Fitting a minibinder to a Helicobacter periplasmic protein

A phenylalanine stands out on one helix of our target, a periplasmic protein from Helicobacter (possibly just one domain of it). Leucine, isoleucine and lysine side chains follow along that helix, and the starting design, an 82-residue minibinder, lies against them.

Target sequence: MTKFLIMACSAYMCYAGAICDFKIKSAQEGLEAFQASPKKDIQKIQKAKEELESLRKNCKDGEILQEVEENIKATKARLDLANHKLKEAYQSQDNHQIFQAKLQYKIAESEYISAKQEQLRFRDLLK

Starting design: MTLEEFLEIADDPDKIAEEVSKLSEEEFRDLMLAVIKYYERHSADPKAHKIAIGLKLVWEDYKKTGNFDEYRNGMVLTFKEL

The two are predicted to dock like this:
């Protein structure tokens, strides 16, 4: 094996996916909290172990980022639709329809903001 | 009406409408603030989060208009829609 090939393999293997590392660390801490609890729920501990094992085997930063992008697109589409419905509701001058449209708009807005905030948190992990 | 009494009927908007119609404006204002605080504290649950959004929307409108009938009706509608 050449010096260049060994170095490339080492760099590739050392880049383990910062988002996945965060998720694995968080799952490990959660498992440790269940194990340290005086109320030892064996089913929760076993489920946490299985979830941690699945993360270690299957977690991929690229798949998480794709899911984040899809969620941003979906929440943006729902927000755009809610905004359109709100404009229609104001034209109707029906107070019940206006309230329903305002409620759905505020919910859609909150979900979109949360999706964008999740993306920013993951971008910070990749720095 | 206490927060605990309200929470026993919170999944039944028709019962909410019946019970809150019996309250004075002062009694309803006190209940509404307690209910808003409850749902804000439980916003980790997605349904409770949406309810908190709706109740705060209703409360903000009431602060602008002073319209008690709309305030009471908006609370009932929030639970009816969510």

All structures and binding effects here come from computer prediction, not laboratory measurement. A script picks the substitutions, always in the binder, and each trial builds on the best design so far.

True or false: p.Ile53Tyr would boost the binder's predicted affinity. Result: false; it drops sharply. Ile53, on binder helix 4, rests against target Lys106 and Ile107. With tyrosine, no reliable complex emerges, perhaps because the long ring cannot fit there. Ile53 stays.

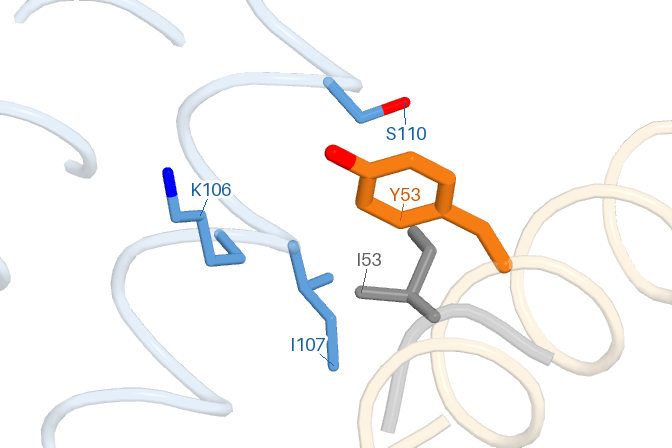
p.Ile53Tyr beside target Lys106, Ile107 and Ser110, with the old side chain gray, the new one orange and target residues blue. Only one of the repeated predictions is pictured each time, with dashes for its possible hydrogen bonds; the text follows the consensus of the predictions, so the two can differ.

Is the variant with p.Leu57Lys, p.Asp61Glu and p.Glu81Ile worth pursuing for binding? Result: no, predicted binding is far worse. Binder Leu57 and Asp61 meet target Lys102 through packing and a salt bridge, while Glu81, on helix 5, hydrogen-bonds to target Gln100. The variant's placement is uncertain. Putting lysine beside lysine and removing a hydrogen-bonding group could both hurt.

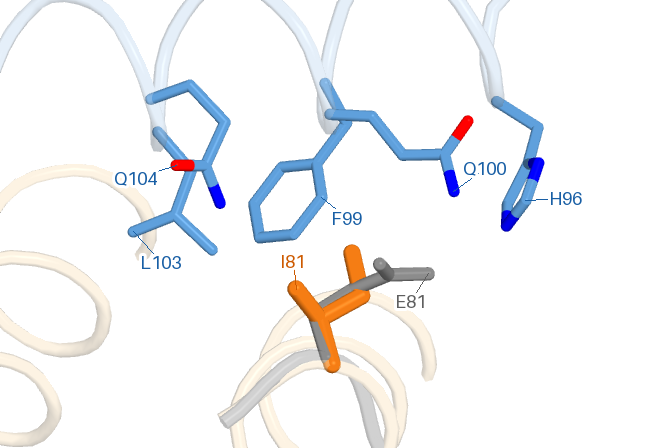
p.Glu81Ile, laid onto the earlier pose, near target Gln100 and Leu103.

What is your best estimate: do p.Ile53Leu, p.Leu77Val and p.Thr78Ile strengthen, weaken or preserve binding? Result: they weaken it, by this estimate. Besides the Ile53 contacts, these touch helix 5, where Leu77 leans on target His96 and Phe99, and Thr78 grazes Phe99. The replacements are all hydrophobic, yet no dependable pose appears, suggesting that shape matters too.

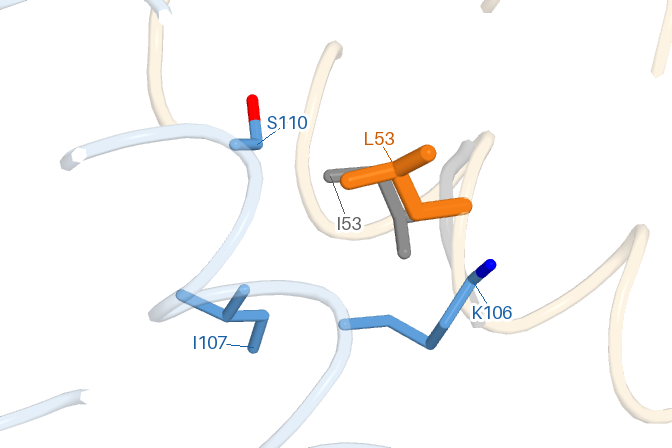
p.Ile53Leu near target Lys106, Ile107 and Ser110.

Does the p.Lys50Met variant retain, exceed or fall short of the binding of the best design so far? Result: it falls far short in the prediction. Lys50, on helix 4, lies against target Ile107. Methionine looks suited to that neighbor, but the binder finds no convincing position, so lysine's charged tip may matter as well.

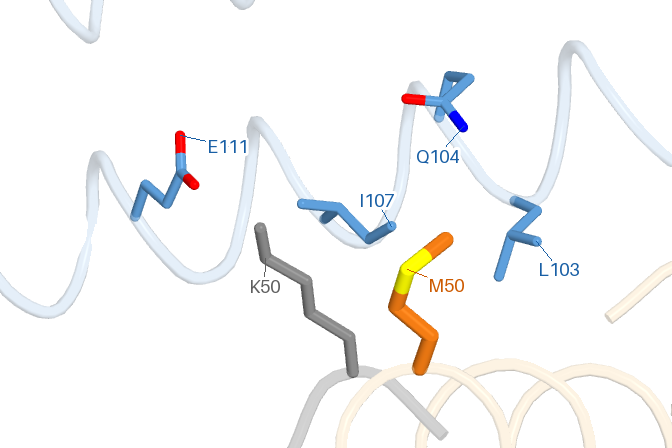
p.Lys50Met near target Ile107 and Glu111.

Does the variant with p.Gly54Met, p.Leu57Ile and p.Leu82Gln bind less or more avidly? Result: far less avidly, as modelled. Binder Gly54 just brushes target Leu103, Leu57 meets Lys102, and the terminal Leu82 covers Leu103 and Ile107. The new pose is unreliable. Crowding at position 54 or lost hydrophobic cover at 82 could be responsible.

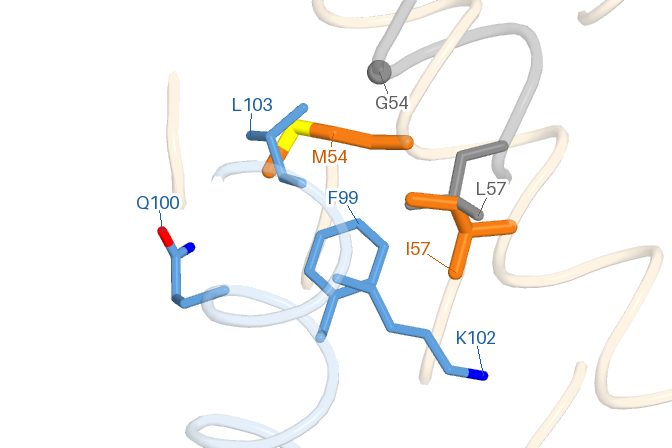
p.Leu57Ile and p.Gly54Met near target Phe99, Lys102 and Leu103.

True or false: the p.Glu81Asp variant binds less tightly than the best design so far. Result: false; predicted binding is roughly equal. The shorter acid keeps its hydrogen bond and packing with target Gln100, loses contact with Leu103 and adds a hydrogen bond to His96. The trade appears even, and Glu81 stays.

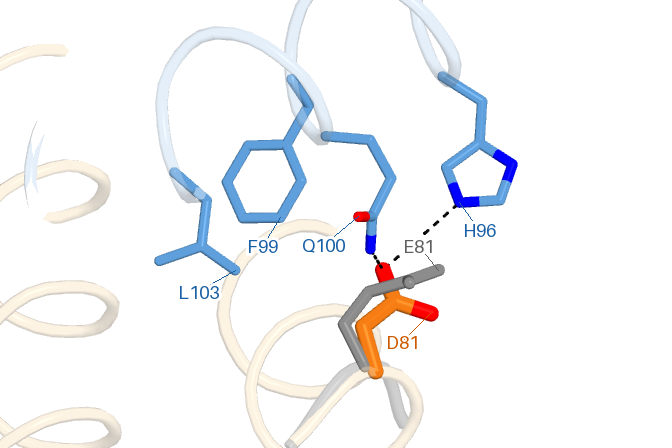
p.Glu81Asp among target His96, Gln100 and Leu103.

True or false: p.His49Arg would boost affinity. Result: true, predicted affinity goes up. Both histidine and arginine at this helix 4 position hydrogen-bond to target Ser110, so the contacts alone do not explain the gain. A positive charge near target Glu111 might help. Arg49 is carried forward.

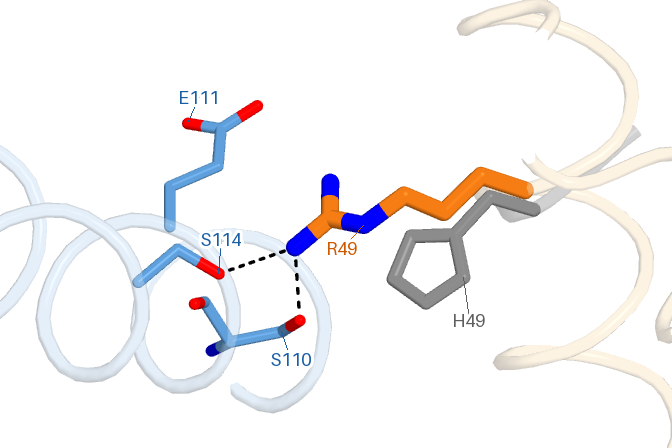
p.His49Arg near target Ser110, Glu111 and Ser114.

Is the variant with p.His42Met, p.Ala48Tyr and p.Lys50Arg worth pursuing? Result: no, it is predicted to bind far worse. Positions 42, on helix 3, and 48, on helix 4, make no lasting target contact before or after. Arg50 keeps target Ile107 and adds a salt bridge to Glu111, while binder Glu81 stops packing against Gln100. These changes hardly account for so large a fall.

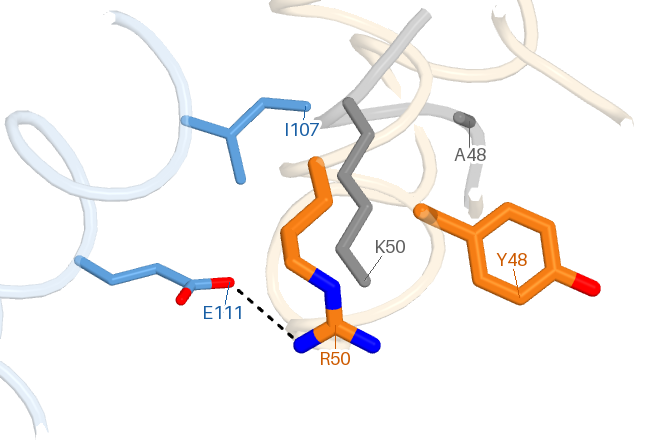
p.Lys50Arg and p.Ala48Tyr, with target Ile107 and Glu111.

Would you estimate that p.Arg49Phe, p.Val58Ile and p.Glu81Asp strengthen, weaken or preserve binding? Result: they greatly weaken it, by this estimate. No trustworthy pose remains. Phenylalanine cannot make Arg49's hydrogen bond to target Ser110, and isoleucine adds bulk where Val58, on helix 4, meets target Phe99. Asp81 was tolerated alone earlier, so suspicion falls on the other two.

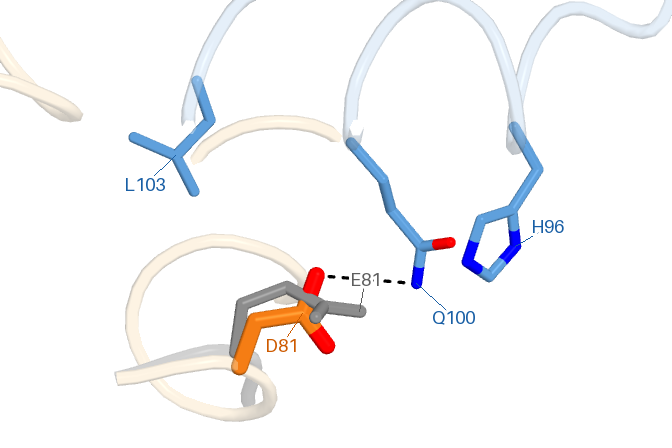
p.Glu81Asp near target His96, Gln100 and Leu103.

Does p.Lys50Arg alone retain, exceed or fall short of the binding of the best design so far? Result: it falls short in the prediction. Arginine keeps the contact with target Ile107 and again forms a salt bridge with Glu111, and binder Ile53 gains contact with Ser110. Added contacts need not mean a better design, and these leave the loss unexplained. Lys50 stays.

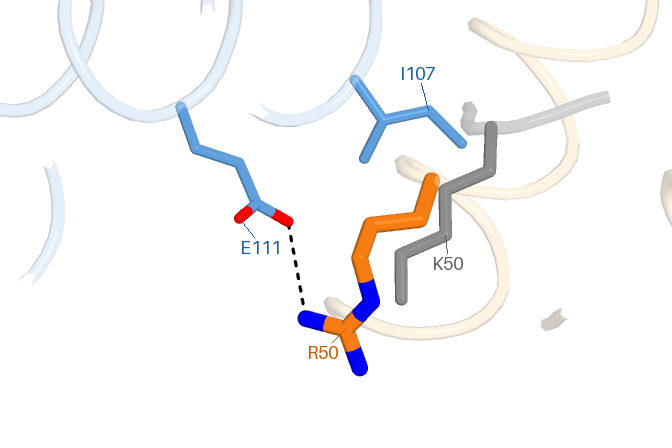
p.Lys50Arg beside target Ile107 and Glu111.

Does the variant with p.Arg49Glu, p.Lys50Arg and p.Ile53Val bind less or more avidly? Result: much less avidly, as computed. The originals meet target Lys106, Ile107 and Ser110, but the variant cannot be placed with confidence. It reverses a charge near target Glu111, trims the packing at 53 and includes the unfavorable Arg50, so each substitution may contribute.

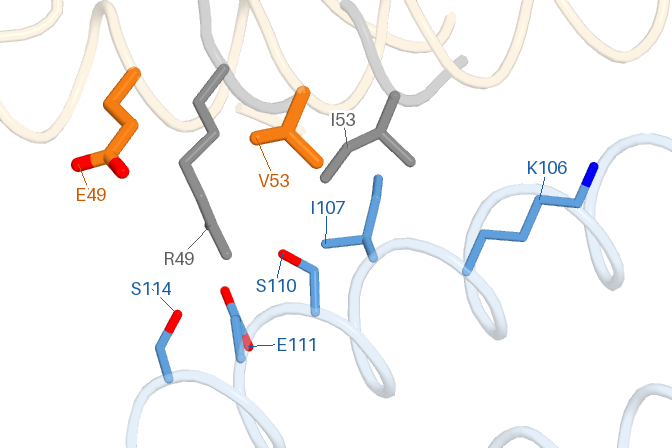
p.Ile53Val and p.Arg49Glu near target Lys106, Ile107, Ser110 and Glu111.

True or false: the p.Ile53Thr variant binds less tightly. Result: true, it is predicted to bind far less tightly. Threonine branches like isoleucine but is smaller and polar, and its pose is doubtful. Taken with the tyrosine result, this suggests that target Lys106 and Ile107 favor a hydrophobic partner of closely matched shape.

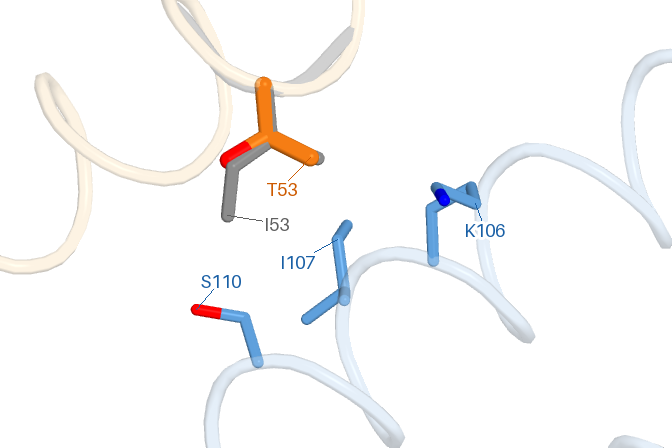
p.Ile53Thr, laid onto the earlier pose, near target Lys106, Ile107 and Ser110.

True or false: p.Arg49Tyr, p.Ile53Glu and p.Glu81Met together would boost affinity. Result: false; predicted affinity plunges. No credible arrangement emerges. A charge replaces the hydrophobic contact with target Ile107, methionine gives up the acid that bonds to Gln100, and a ring replaces the arginine at Ser110. Their effects cannot be separated.

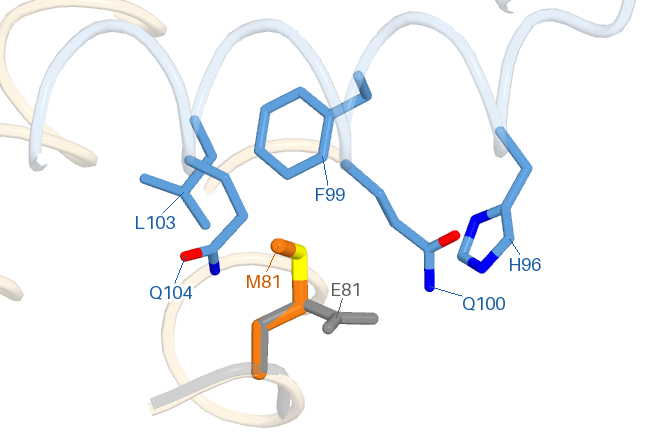
p.Glu81Met, laid onto the earlier pose, near target His96, Gln100 and Leu103.

Is the variant with p.Leu77Glu, p.Glu81Leu and p.Leu82Phe worth pursuing? Result: no, modelled binding is far worse. Glu77 only skims target His96 and Phe99, where leucine made firm contact. Leu81 still lies against Gln100 and Leu103 but loses the hydrogen bond. Phe82 keeps Leu103 and Ile107, and binder Leu57 gains Phe99. Swapping polar and hydrophobic character at 77 and 81 probably suits neither spot.

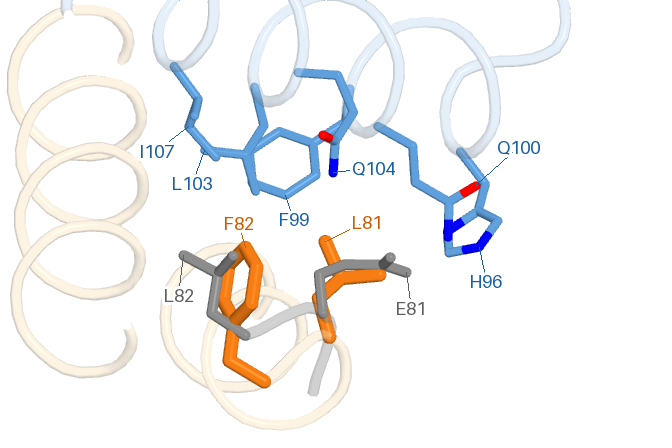
p.Glu81Leu and p.Leu82Phe against target Gln100, Leu103 and Ile107.

By your estimate, do p.Ile53Asp, p.Gly74Phe and p.Glu81Met strengthen, weaken or preserve binding? Result: they are predicted to weaken it severely. The pose is again uncertain. Gly74, on helix 5, lightly touches target Phe99 and may leave no room for a ring, while the other substitutions remove hydrophobic packing at Ile107 and hydrogen bonding at Gln100.

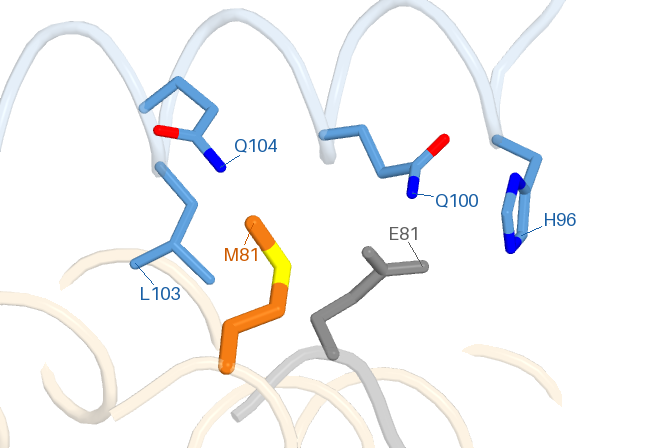
p.Glu81Met near target His96, Gln100 and Leu103.

Does the variant with p.His42Met, p.Lys47Glu and p.Ala48Tyr retain, exceed or fall short of the binding of the best design so far? Result: it far exceeds it in the prediction, and all three are kept. None of these positions held a steady target contact before. The binder now shifts, so that Met42 packs against target Ala33, Phe34 and Ser37, Tyr48 meets Phe34, and Glu47, on helix 4, forms a salt bridge with Lys44. Binder Leu7 gains packing and a backbone hydrogen bond with target Lys39, and Tyr38 hydrogen-bonds to Ser37. In exchange, binder Leu57 and Leu77 let go of Leu103 and His96, respectively.

Met42 and Tyr48 made no steady contacts when paired with Arg50, so their value seems to depend on context. Glu47 may help engage this second patch, but no trial isolates it.

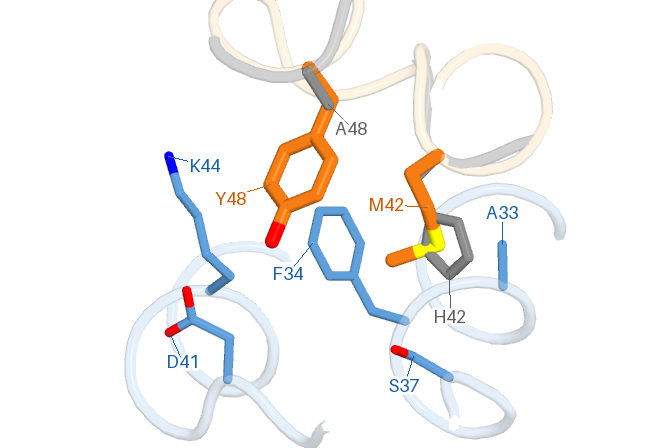
p.His42Met and p.Ala48Tyr near target Ala33, Phe34, Ser37 and Lys44, with the old binder laid onto the new pose.

This is the best design overall, carrying p.His42Met, p.Lys47Glu, p.Ala48Tyr and p.His49Arg. It has a confidently modelled interface and is predicted to bind far better than the start.

Final design: MTLEEFLEIADDPDKIAEEVSKLSEEEFRDLMLAVIKYYERMSADPEYRKIAIGLKLVWEDYKKTGNFDEYRNGMVLTFKEL

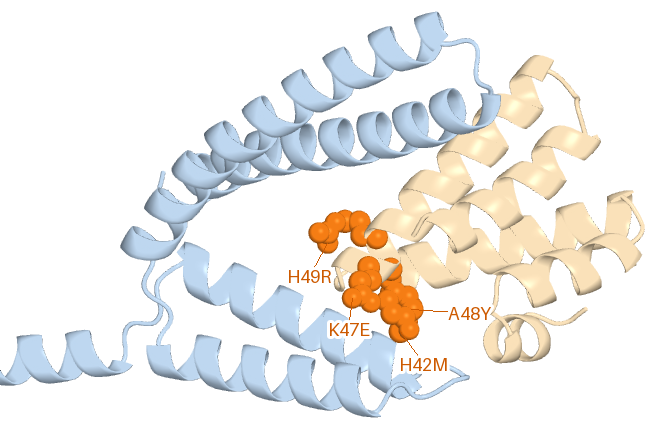
The final complex, with the target pale blue, the binder pale orange and side chains that differ from the start as orange spheres.

So what does this target want? Along its Phe99 to Ile107 stretch, the predictions favor closely fitted hydrophobic side chains: binder Ile53, Leu57, Val58, Leu77 and Leu82, with the clearest evidence for Ile53. They favor lysine at 50, Asp61 opposite target Lys102, and an acid of either length at 81 for target Gln100. Arginine at 49 helps in the earlier pose, though it has no steady contact in the final one.

The largest predicted gain comes from also reaching the patch around target Phe34, with methionine at 42, tyrosine at 48 and glutamate at 47 facing target Lys44. The predictions argue against bulky or polar replacements at 53 and against methionine or arginine at 50. More tentatively, since these changes come only in combinations, they discourage filling in Gly54 or Gly74 and making position 81 hydrophobic.